# Design review: an antibody Fv against DNA methyltransferase

Target, DNA methyltransferase: MPQDPSHRPVPKRLRQFAKNMRHEPTDAEAAMWRLLRDRRLSSYKFRRQVPFKNYVLDFVCFDKRLVIEIDGSQHAGSQRDAVREAALFAEGFSVARYWNNDVLQQSVSVLEDILAKLAGR

Starting Fv, with heavy (HC) and light (LC) chains each numbered sequentially: VH: QVQLVQSGAEVKKPGSSVKVSCKASGGTLSGYYVHWVRQAPGQGLEWIGRISPSSGLTNYNQKFKGRATITADKSTSTAYMELSSLRSEDTAVYYCARGRFHDDGLFDYWGQGTLVTVSS VL: QIQLTQSPSSLSASVGDRVTITCSASSSISYIYWYQQKPGKAPKAWIYYTSYLASGVPSRFSGSGSGTDYTLTISSLQPEDFATYYCQQSDSEPPTFGGGTKVEIK

Modelled complex:
Amino acid sequence: MPQDPSHRPVPKRLRQFAKNMRHEPTDAEAAMWRLLRDRRLSSYKFRRQVPFKNYVLDFVCFDKRLVIEIDGSQHAGSQRDAVREAALFAEGFSVARYWNNDVLQQSVSVLEDILAKLAGR
Amino acid sequence: QVQLVQSGAEVKKPGSSVKVSCKASGGTLSGYYVHWVRQAPGQGLEWIGRISPSSGLTNYNQKFKGRATITADKSTSTAYMELSSLRSEDTAVYYCARGRFHDDGLFDYWGQGTLVTVSS
Amino acid sequence: QIQLTQSPSSLSASVGDRVTITCSASSSISYIYWYQQKPGKAPKAWIYYTSYLASGVPSRFSGSGSGTDYTLTISSLQPEDFATYYCQQSDSEPPTFGGGTKVEIK
């Protein structure tokens, strides 16, 4: 398995920002983390607030190269751009994006969708 | 090369329902969203909602919540949009469109459109 | 939800003219998509991520912008560029489109 490449190259300011965000999650992010933490979803390991180059990713399963993001996130550093998306694709990651309301109101369907995406990897 | 082929034009009375189909051929819907967008005559584009065919996960524009129902059948690679309690304002061309797996914000393939006319 | 305001709503220009269409968002977004639609046809993806041309789009088209203000530019208008152009965002639910800009050739 590859080493987690995101821990060393991250700029100090972004690393500290990711640390602070892990202490102040949004309602939908907290809900998603409760669903994913501690290998709860079929033993897959997810990490949250993962530094990636100059960005912070919401949730990542490194074993399957799947990023999960909450669309409408209020966190600085979670913004998307063309460079970020290209870099994720180049590293072999897929991104699954879910709206706040889906995570809060349709959590079972969200988990089934995540599992479908993990299985296709 | 995914092609999206929609069902034919419909003429409906106010108060009735319409169900438009969107069949994908030449590829898979796995990992993609199917979106529904409408365009009233001489007007712009309005997003209705989407479905993930893999899971059945749906999202709706709040304007249409309660009237629009989006479903999918994986075995036939077909998505459906049903709009109930039709009004004359619902006269429009209804499009289905595919969102790319990596970026679900770009609608890269569109069906040919289905004209729905609501008249008394 | 984020409103996109396109300007102008229509324009007429001569072959060879430089044409600029604007799209203003009611709040900051990360990038914009553009679609071209010809009469009686479905929209086609035209520009994605603000500035990347979709496959088959001529190099006379370009896109730029950031924050709330985005543009589509045609450097030398051709007769086949007659169409309506729509901007679209997906930064915030629901996805929304601009009202369109109709480009007519004189």
């Amino acid at each position: 398995m590859p080493q987690d490449p995101s821990h060393r190259p991250v700029p100090k300011r972004l690393r500290q920002f990711a640390k602070n965000m892990r202490h102040e999650p949004t309602d939908a992010e907290a809900a998603m983390w409760r669903l994913l933490r501690d290998r709860r979803l079929s033993s897959y390991k997810f990490r949250r607030q993962v530094p990636f180059k100059n960005y912070v990713l919401d949730f990542v399963c490194f074993d399957k190269r799947l990023v999960i993001e909450i669309d409408g996130s209020q966190h600085a550093g979670s913004q998307r751009d063309a460079v970020r998306e290209a870099a994720l694709f180049a590293e072999g990651f897929s991104v699954a994006r879910y709206w706040n309301n889906d995570v809060l109101q349709q959590s079972v369907s969200v988990l089934e969708d995540i599992l479908a995406k993990l299985a296709g990897r | 090369q995914v092609q999206l082929v929609q069902s034919g034009a419909e003429v409906k009375k106010p108060g009735s329902s319409v169900k438009v189909s969107c069949k994908a051929s030449g590829g898979t819907l796995s990992g993609y969203y199917v979106h529904w967008v409408r365009q009233a005559p001489g007007q712009g584009l309005e997003w209705i909602g989407r479905i993930s065919p893999s899971s059945g996960l749906t999202n709706y524009n709040q304007k249409f919540k309660g009237r629009a129902t989006i479903t999918a059948d994986k075995s036939t690679s077909t998505a459906y949009m049903e709009l109930s309690s039709l009004r004359s304002e619902d006269t429009a061309v209804y499009y289905c469109a595919r969102g790319r797996f990596h970026d679900d914000g770009l609608f890269d393939y569109w069906g040919q459109g289905t004209l729905v006319t609501v008249s008394s | 939800q984020i409103q996109l305001t396109q300007s102008p709503s229509s324009l007429s220009a001569s072959v060879g003219d430089r044409v600029t269409i604007t799209c203003s968002a009611s709040s900051s977004i990360s990038y914009i998509y553009w679609y071209q639609q010809k009469p009686g046809k479905a929209p086609k993806a035209w520009i994605y991520y603000t500035s990347y041309l979709a496959s088959g789009v001529p190099s006379r088209f370009s896109g730029s912008g950031s924050g709330t203000d985005y543009t589509l530019t045609i450097s030398s208008l051709q007769p086949e560029d007659f169409a309506t152009y729509y901007c679209q965002q997906s930064d915030s639910e629901p996805p929304t489109f601009g009202g369109g800009t109709k480009v007519e050739i004189k």

All structures and changes in binding described here are predictions, not measurements.

## Trial 1

With LC Ser30→Glu, the Fv is predicted to bind more weakly. Ser30, in CDR-L1, hydrogen-bonds to the backbone of target Arg80, whereas the variant cannot be placed reliably. A longer, charged side chain may be unable to reproduce that short-range bond. The starting Fv remains the parent sequence.

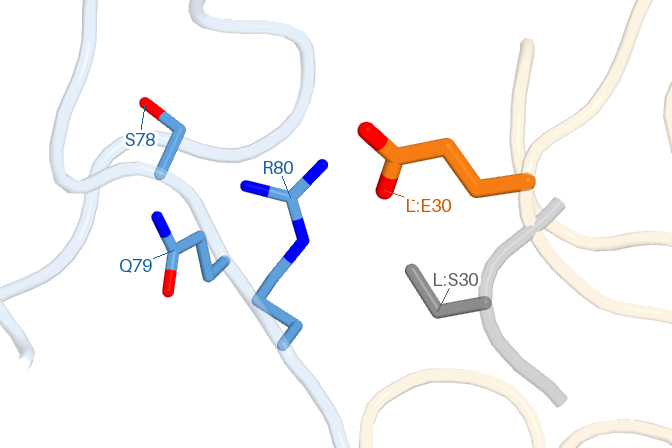
LC Ser30→Glu beside target Ser78, Gln79 and Arg80, with the old side chain gray, the new one orange and target residues blue. Each close-up shows one of several predicted models, with close polar atoms joined by dashes; the description keeps to bonds found in a majority of the models.

## Trial 2

LC Ser90→Phe improves the modelled interface and enters the parent sequence. This CDR-L3 position only grazes target Arg80 before and after, so its own contacts do not explain the gain.

Elsewhere, HC Phe101 gains contact with target Arg121, HC His102 bonds to the backbone of target Phe93, and HC Asp104 forms a salt bridge with target Lys117. HC Ser55 loses its hydrogen bond to target Asp113, and HC Leu57 leaves target Val110. The ring may act indirectly, by changing how CDR-H3 sits.

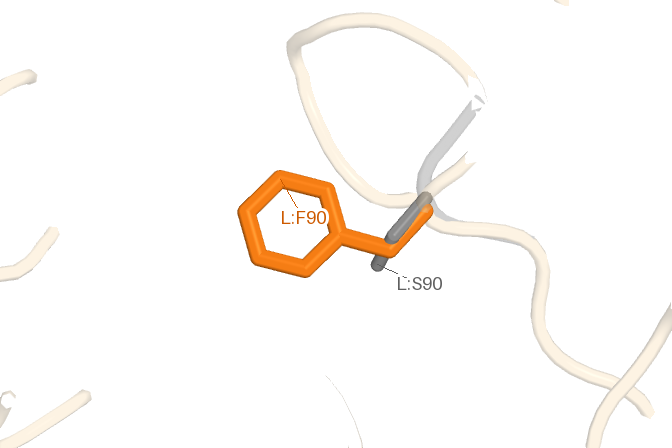
LC Ser90→Phe, with the old binder laid onto the new pose and no target residue near enough to draw.

## Trial 3

The predicted effect of LC Pro95→Trp is strongly negative. In the parent sequence this CDR-L3 proline has no consistent target contact, and the variant has no dependable pose. Proline restricts the backbone, so a bulky indole in its place plausibly disturbs the loop's shape. Pro95 stays.

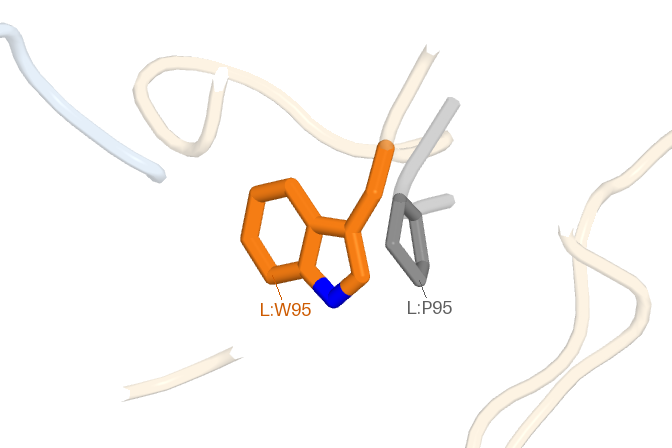
LC Pro95→Trp, with no target residue close enough to show.

## Trial 4

HC Ser55→Asn, HC His102→Val and LC Ser30→Pro together give an Fv that is predicted to bind far worse, and none is kept. In the parent sequence, HC Ser55 lies against target Ser109, Glu112 and Asp113, while HC His102 meets target Phe89, Gly92 and Phe93.

Valine and proline lack the polar side chains of HC His102 and LC Ser30, both of which bond to the target backbone. That may matter, but the variant's placement is uncertain and no single replacement can be blamed.

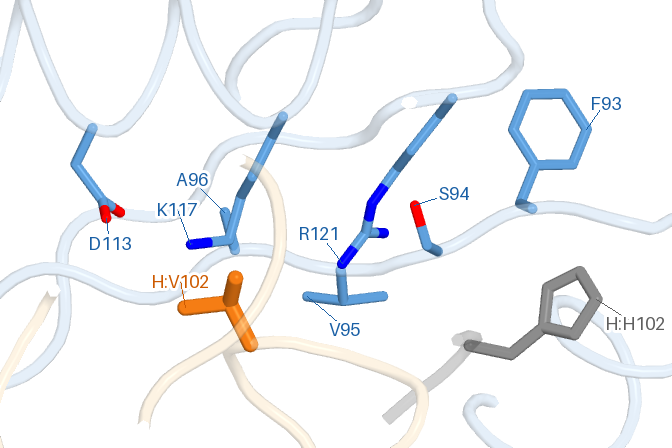
HC His102→Val, laid onto the earlier pose, near target Phe93, Ser94, Val95 and Lys117.

## Trial 5

HC Ser55→Arg makes the modelled interface deteriorate sharply and is dropped. The small CDR-H2 serine fits against the target helix bearing Ser109, Glu112 and Asp113. Although arginine complements those acids in charge, no convincing complex emerges, which suggests too little room for its long side chain.

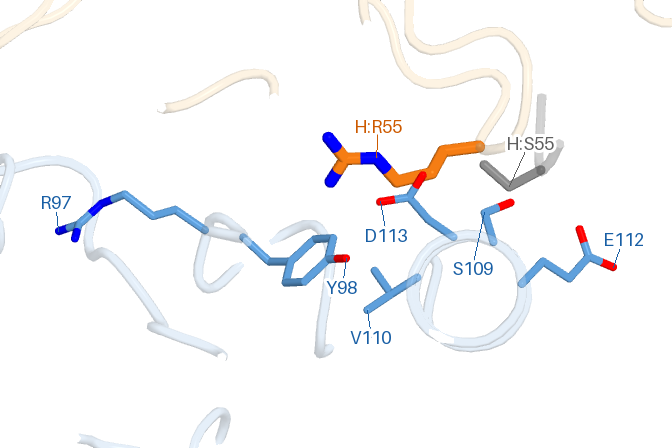
HC Ser55→Arg beside target Ser109, Val110, Glu112 and Asp113.

## Trial 6

Combining HC Ser55→Gly, HC His102→Phe and LC Ile32→Val leaves predicted binding about the same, so the parent sequence stands. HC Gly55 only brushes target Glu112 and Asp113. HC Phe102 rests on target Phe89 and Val95 without histidine's hydrogen bond, and neither residue at LC 32 steadily touches the target.

HC Tyr33 gains a bond to the backbone of target Arg97 and LC Pro95 meets target Trp99, but HC Asp104 loses its salt bridge to target Lys117. Such gains and losses may cancel.

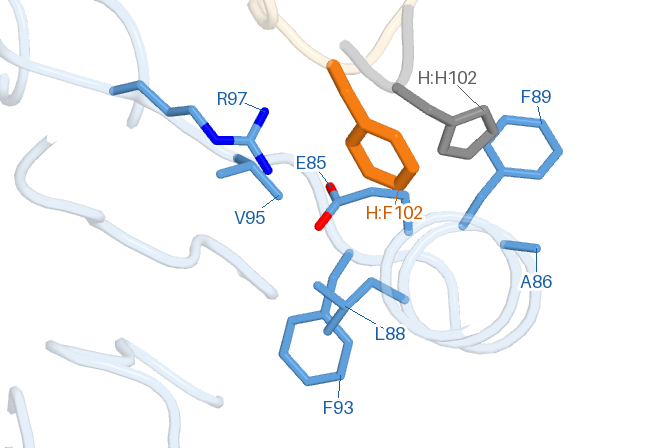
HC His102→Phe, with the old binder laid onto the new pose, near target Phe89, Phe93 and Val95.

## Trial 7

The HC Ser55→Tyr variant is predicted to bind much more weakly and is set aside. Serine's fit against target Ser109, Glu112 and Asp113 gives way to an unresolved binding mode. Tyrosine and arginine differ chemically but are both large, while glycine was tolerated in combination, so size is the likely constraint.

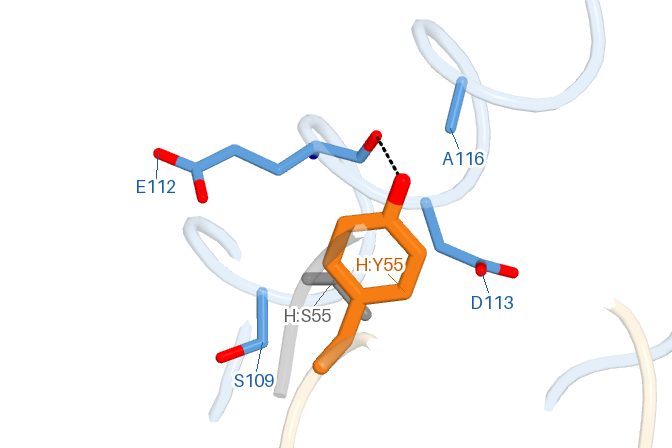
HC Ser55→Tyr beside target Ser109, Glu112, Asp113 and Ala116.

## Trial 8

HC Gly31→Phe, HC His102→Trp and LC Thr50→Asp have a strongly negative predicted effect and are not retained. In the parent sequence, the HC Gly31 backbone bonds to target Arg121, HC His102 bonds to the backbone of target Phe93, and LC Thr50 skims target Ala82. Two larger rings could crowd the heavy-chain loops, but without a trustworthy pose the cause remains open.

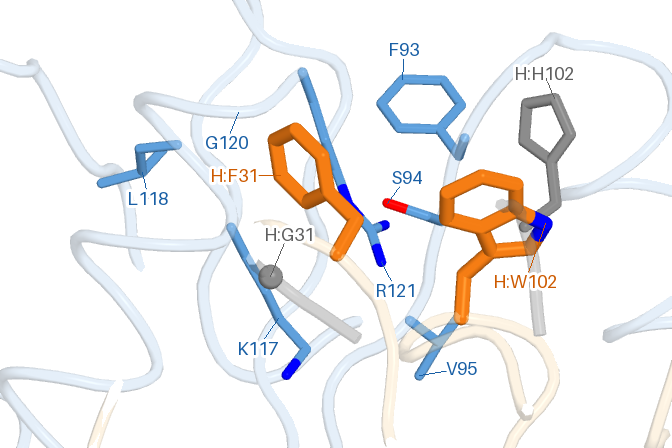
HC His102→Trp and HC Gly31→Phe, laid onto the earlier pose, near target Phe93, Lys117 and Arg121.

## Trial 9

With HC Phe101→Tyr, HC His102→Phe and LC Glu93→Lys, the Fv is predicted to bind more tightly, and all three join the parent sequence. The pose shifts. In CDR-H3, residue 101 moves from target Arg121 to Lys117, and residue 102 leaves target Phe89, Gly92 and Phe93 for Leu66, Ser94 and Lys117. Leucine and the hydrocarbon stem of lysine are reasonable partners for a phenyl ring.

LC Lys93 loses glutamate's hydrogen bond to target Trp99 but still lies against it, and also reaches target Ser73. HC Tyr33 and Ser55 gain bonds to target Lys117 and Asp113 respectively, while HC Asp104 loses its bridge to that lysine. The credit belongs to the combination.

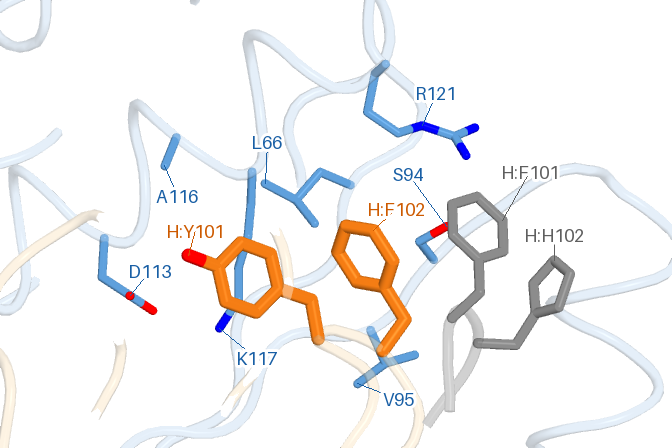
HC His102→Phe and HC Phe101→Tyr, with the old binder laid onto the new pose, near target Leu66, Ser94 and Lys117.

## Trial 10

The modelled interface deteriorates greatly with HC Ser52→Thr, HC Ser54→Arg and LC Tyr49→Phe, leaving the parent sequence unchanged. HC Ser52 hydrogen-bonds to target Asp113, HC Ser54 lightly touches target Ala116, and LC Tyr49 has no stable contact. The variant cannot be positioned with confidence. Added bulk in CDR-H2 may crowd the target helix, though the replacements are not tested separately.

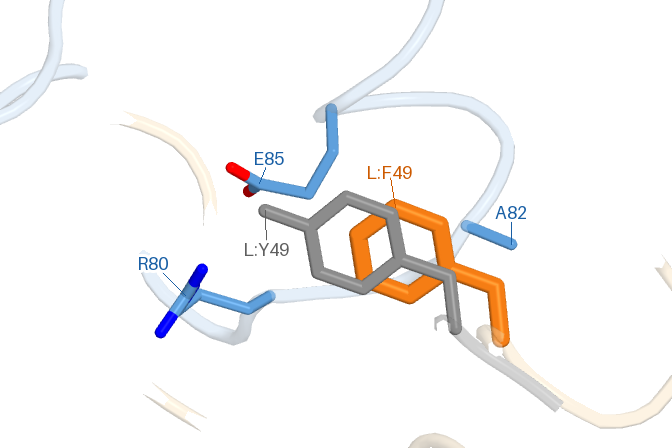
LC Tyr49→Phe near target Arg80, Ala82 and Glu85.

## Trial 11

LC Tyr31→Lys has a positive predicted effect and is carried forward. The CDR-L1 tyrosine leans on target Arg80 and Ala82, whereas lysine forms a salt bridge with target Glu85. This pairing appears to outweigh two costs: the new positive charge sits near target Arg80, and LC Ser30 loses its bond to that residue's backbone.

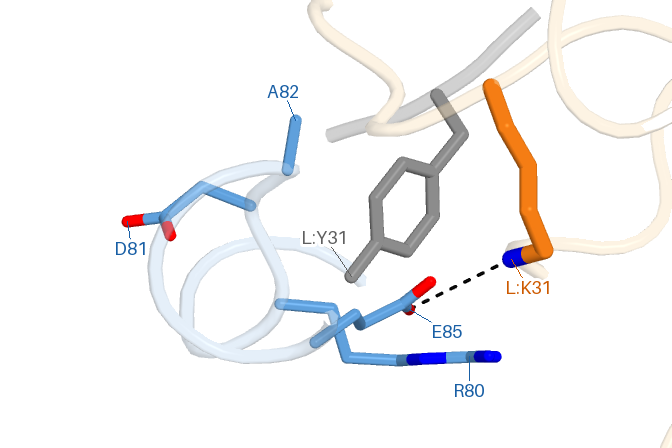
LC Tyr31→Lys among target Arg80, Asp81, Ala82 and Glu85.

## Trial 12

After HC Gly105→Tyr, the Fv is predicted to bind far worse. The CDR-H3 glycine makes no lasting target contact, and tyrosine scarcely reaches target Trp99. The pose shifts, separating HC Phe102 from target Leu66, and target Arg97 loses both a salt bridge with HC Asp104 and a bond to the LC Phe90 backbone. Glycine's compactness or flexibility probably supports the loop, and it is kept.

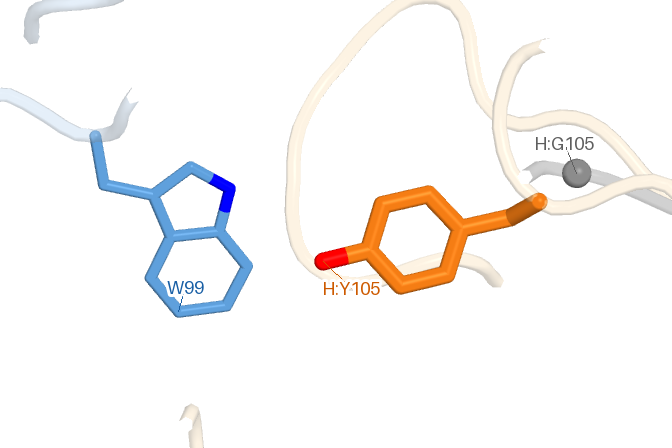
HC Gly105→Tyr near target Trp99.

## Trial 13

HC Leu57→Tyr, HC Phe102→Asp and LC Phe90→Tyr cause a large deterioration of the modelled interface and are discarded. In a shifted pose, HC Tyr57 keeps much of leucine's packing and adds a hydrogen bond to target Asp102. HC Asp102, however, abandons phenylalanine's contacts with target Leu66, Ser94, Lys117 and Arg121, and LC Tyr90 holds target Trp99 but leaves Arg97.

The HC Thr58 bond to target Gln106 and the HC Asp104 bridge to target Arg97 also disappear. Losing the ring at HC 102 is a plausible cause, but is not isolated.

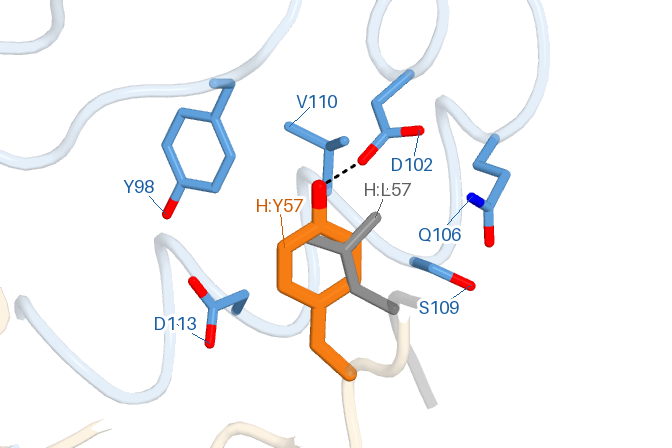
HC Leu57→Tyr among target Tyr98, Asp102, Gln106, Ser109, Val110 and Asp113.

## Trial 14

An Fv carrying HC Tyr33→Glu, HC Tyr101→Ala and LC Ser30→Met is predicted to bind much more weakly and is not adopted. HC Tyr33 bonds to target Lys117 and HC Tyr101 lies against it, but their replacements hardly touch it, despite glutamate's complementary charge. LC Met30 lacks serine's hydrogen bond to target Glu85, and LC Lys31 loses its bridge to that residue as the pose shifts. Weakening both patches at once probably contributes.

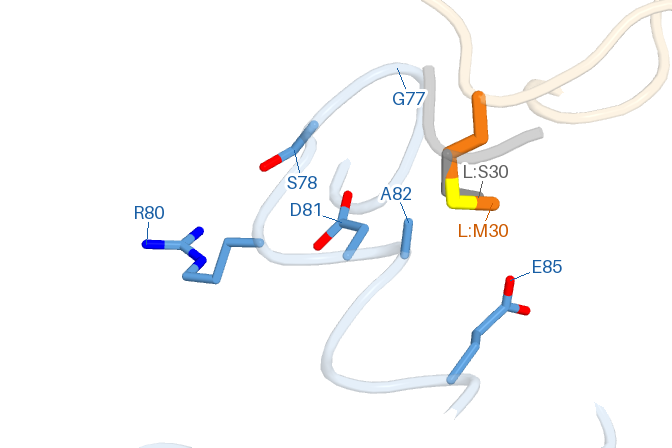
LC Ser30→Met near target Ser78, Arg80, Asp81 and Glu85.

## Trial 15

For HC Asp103→Ser, the predicted effect is strongly negative, so aspartate stays. This CDR-H3 aspartate has no persistent target contact, while serine gains a hydrogen bond to target Glu85. Yet the pose moves: HC Phe102 trades target Leu66 for Phe89, HC Leu57 leaves target Asp102, and HC Thr58 loses target Gln106. The new contacts seem to come at the expense of a better overall arrangement.

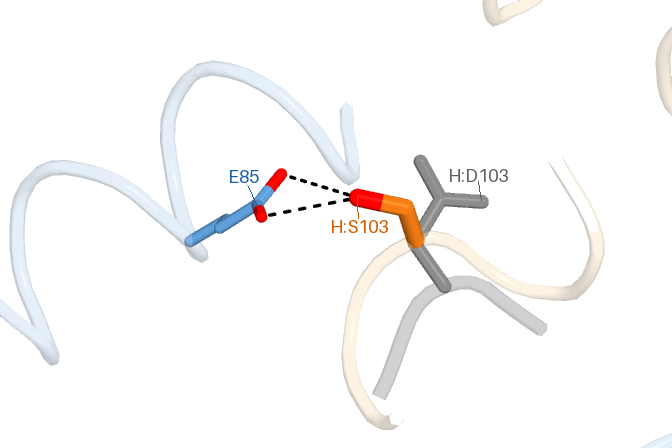
HC Asp103→Ser near target Glu85, with the old binder laid onto the new pose.

## Trial 16

Together, HC Ser52→Lys, HC Phe102→Asp and LC Lys93→Leu yield an Fv predicted to bind far worse, and the parent sequence is retained. The original residues respectively bond to target Asp113, cover the patch around target Leu66, and touch target Trp99. No reliable pose shows what replaces these contacts. Aspartate at HC 102 again accompanies a large loss, though again alongside other replacements.

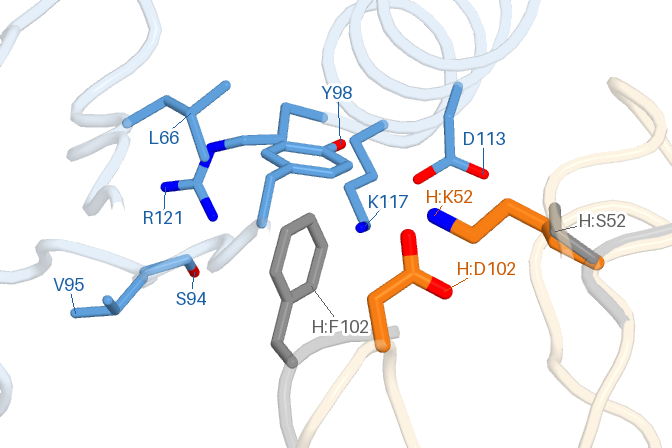
HC Phe102→Asp and HC Ser52→Lys, laid onto the earlier pose, near target Leu66, Ser94, Asp113 and Lys117.

## Trial 17

LC Lys93→Arg is essentially neutral for predicted binding, so lysine remains. Both side chains lie against target Trp99, whose heavy-chain contact with Arg50 passes to Trp47. Either long, positively charged residue appears to suit this place beside the indole ring.

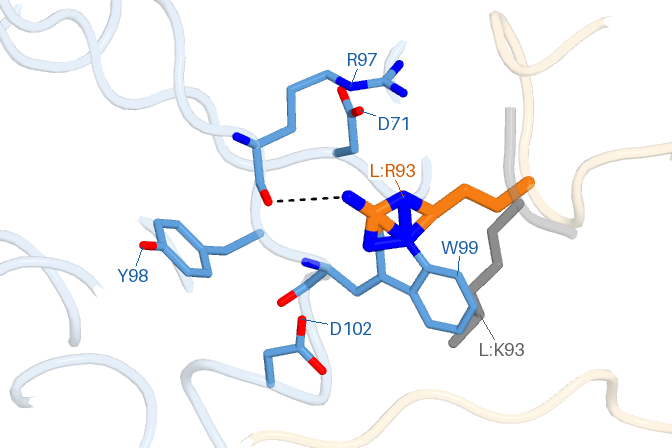
LC Lys93→Arg near target Asp71, Arg97 and Trp99.

## The best design and what the target favors

The best design comes from trial 11 and carries HC Phe101→Tyr, HC His102→Phe, LC Tyr31→Lys, LC Ser90→Phe and LC Glu93→Lys. It is predicted to bind far better than the starting Fv, with a confidently modelled interface.

Final sequence: VH: QVQLVQSGAEVKKPGSSVKVSCKASGGTLSGYYVHWVRQAPGQGLEWIGRISPSSGLTNYNQKFKGRATITADKSTSTAYMELSSLRSEDTAVYYCARGRYFDDGLFDYWGQGTLVTVSS VL: QIQLTQSPSSLSASVGDRVTITCSASSSISKIYWYQQKPGKAPKAWIYYTSYLASGVPSRFSGSGSGTDYTLTISSLQPEDFATYYCQQFDSKPPTFGGGTKVEIK

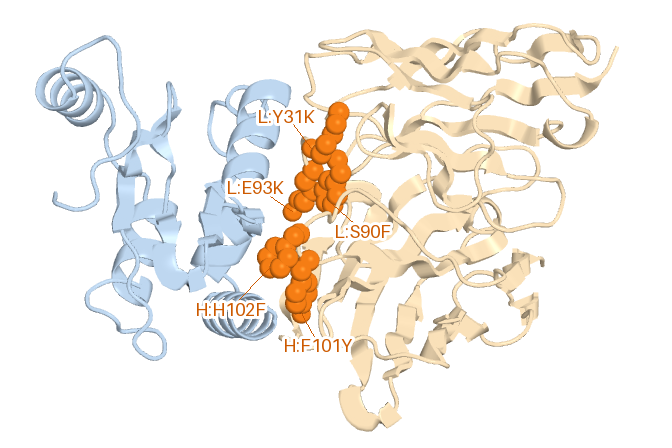
The whole final complex, with the target pale blue, the binder pale orange and side chains that differ from the start as orange spheres.

In CDR-H2, the predictions favor small residues facing the target helix, with HC Ser52 and Ser55 bonding to target Asp113. Nearby, HC Leu57 packs against target Tyr98 and its neighbors, while HC Thr58 and Asn59 bond to target Gln106 and Asp102. Aromatic residues at HC 33, 101 and 102 are favored around target Lys117, with phenylalanine at 102 also reaching target Leu66, although this evidence comes from combined replacements.

On the light chain, the predictions favor Ser30 and a positive Lys31 opposite target Glu85, Phe90 against target Arg97 and Trp99, and lysine or arginine at 93 beside that tryptophan. An acidic HC Asp104 complements target Arg97.

The predictions argue against bulk at HC 55, glutamate at LC 30 and, less certainly, aspartate at HC 102. They also favor preserving LC Pro95, HC Asp103 and HC Gly105. None steadily touches the target in the design being edited, yet the replacement tried at each is very costly to predicted binding, probably because these residues shape the loops that do.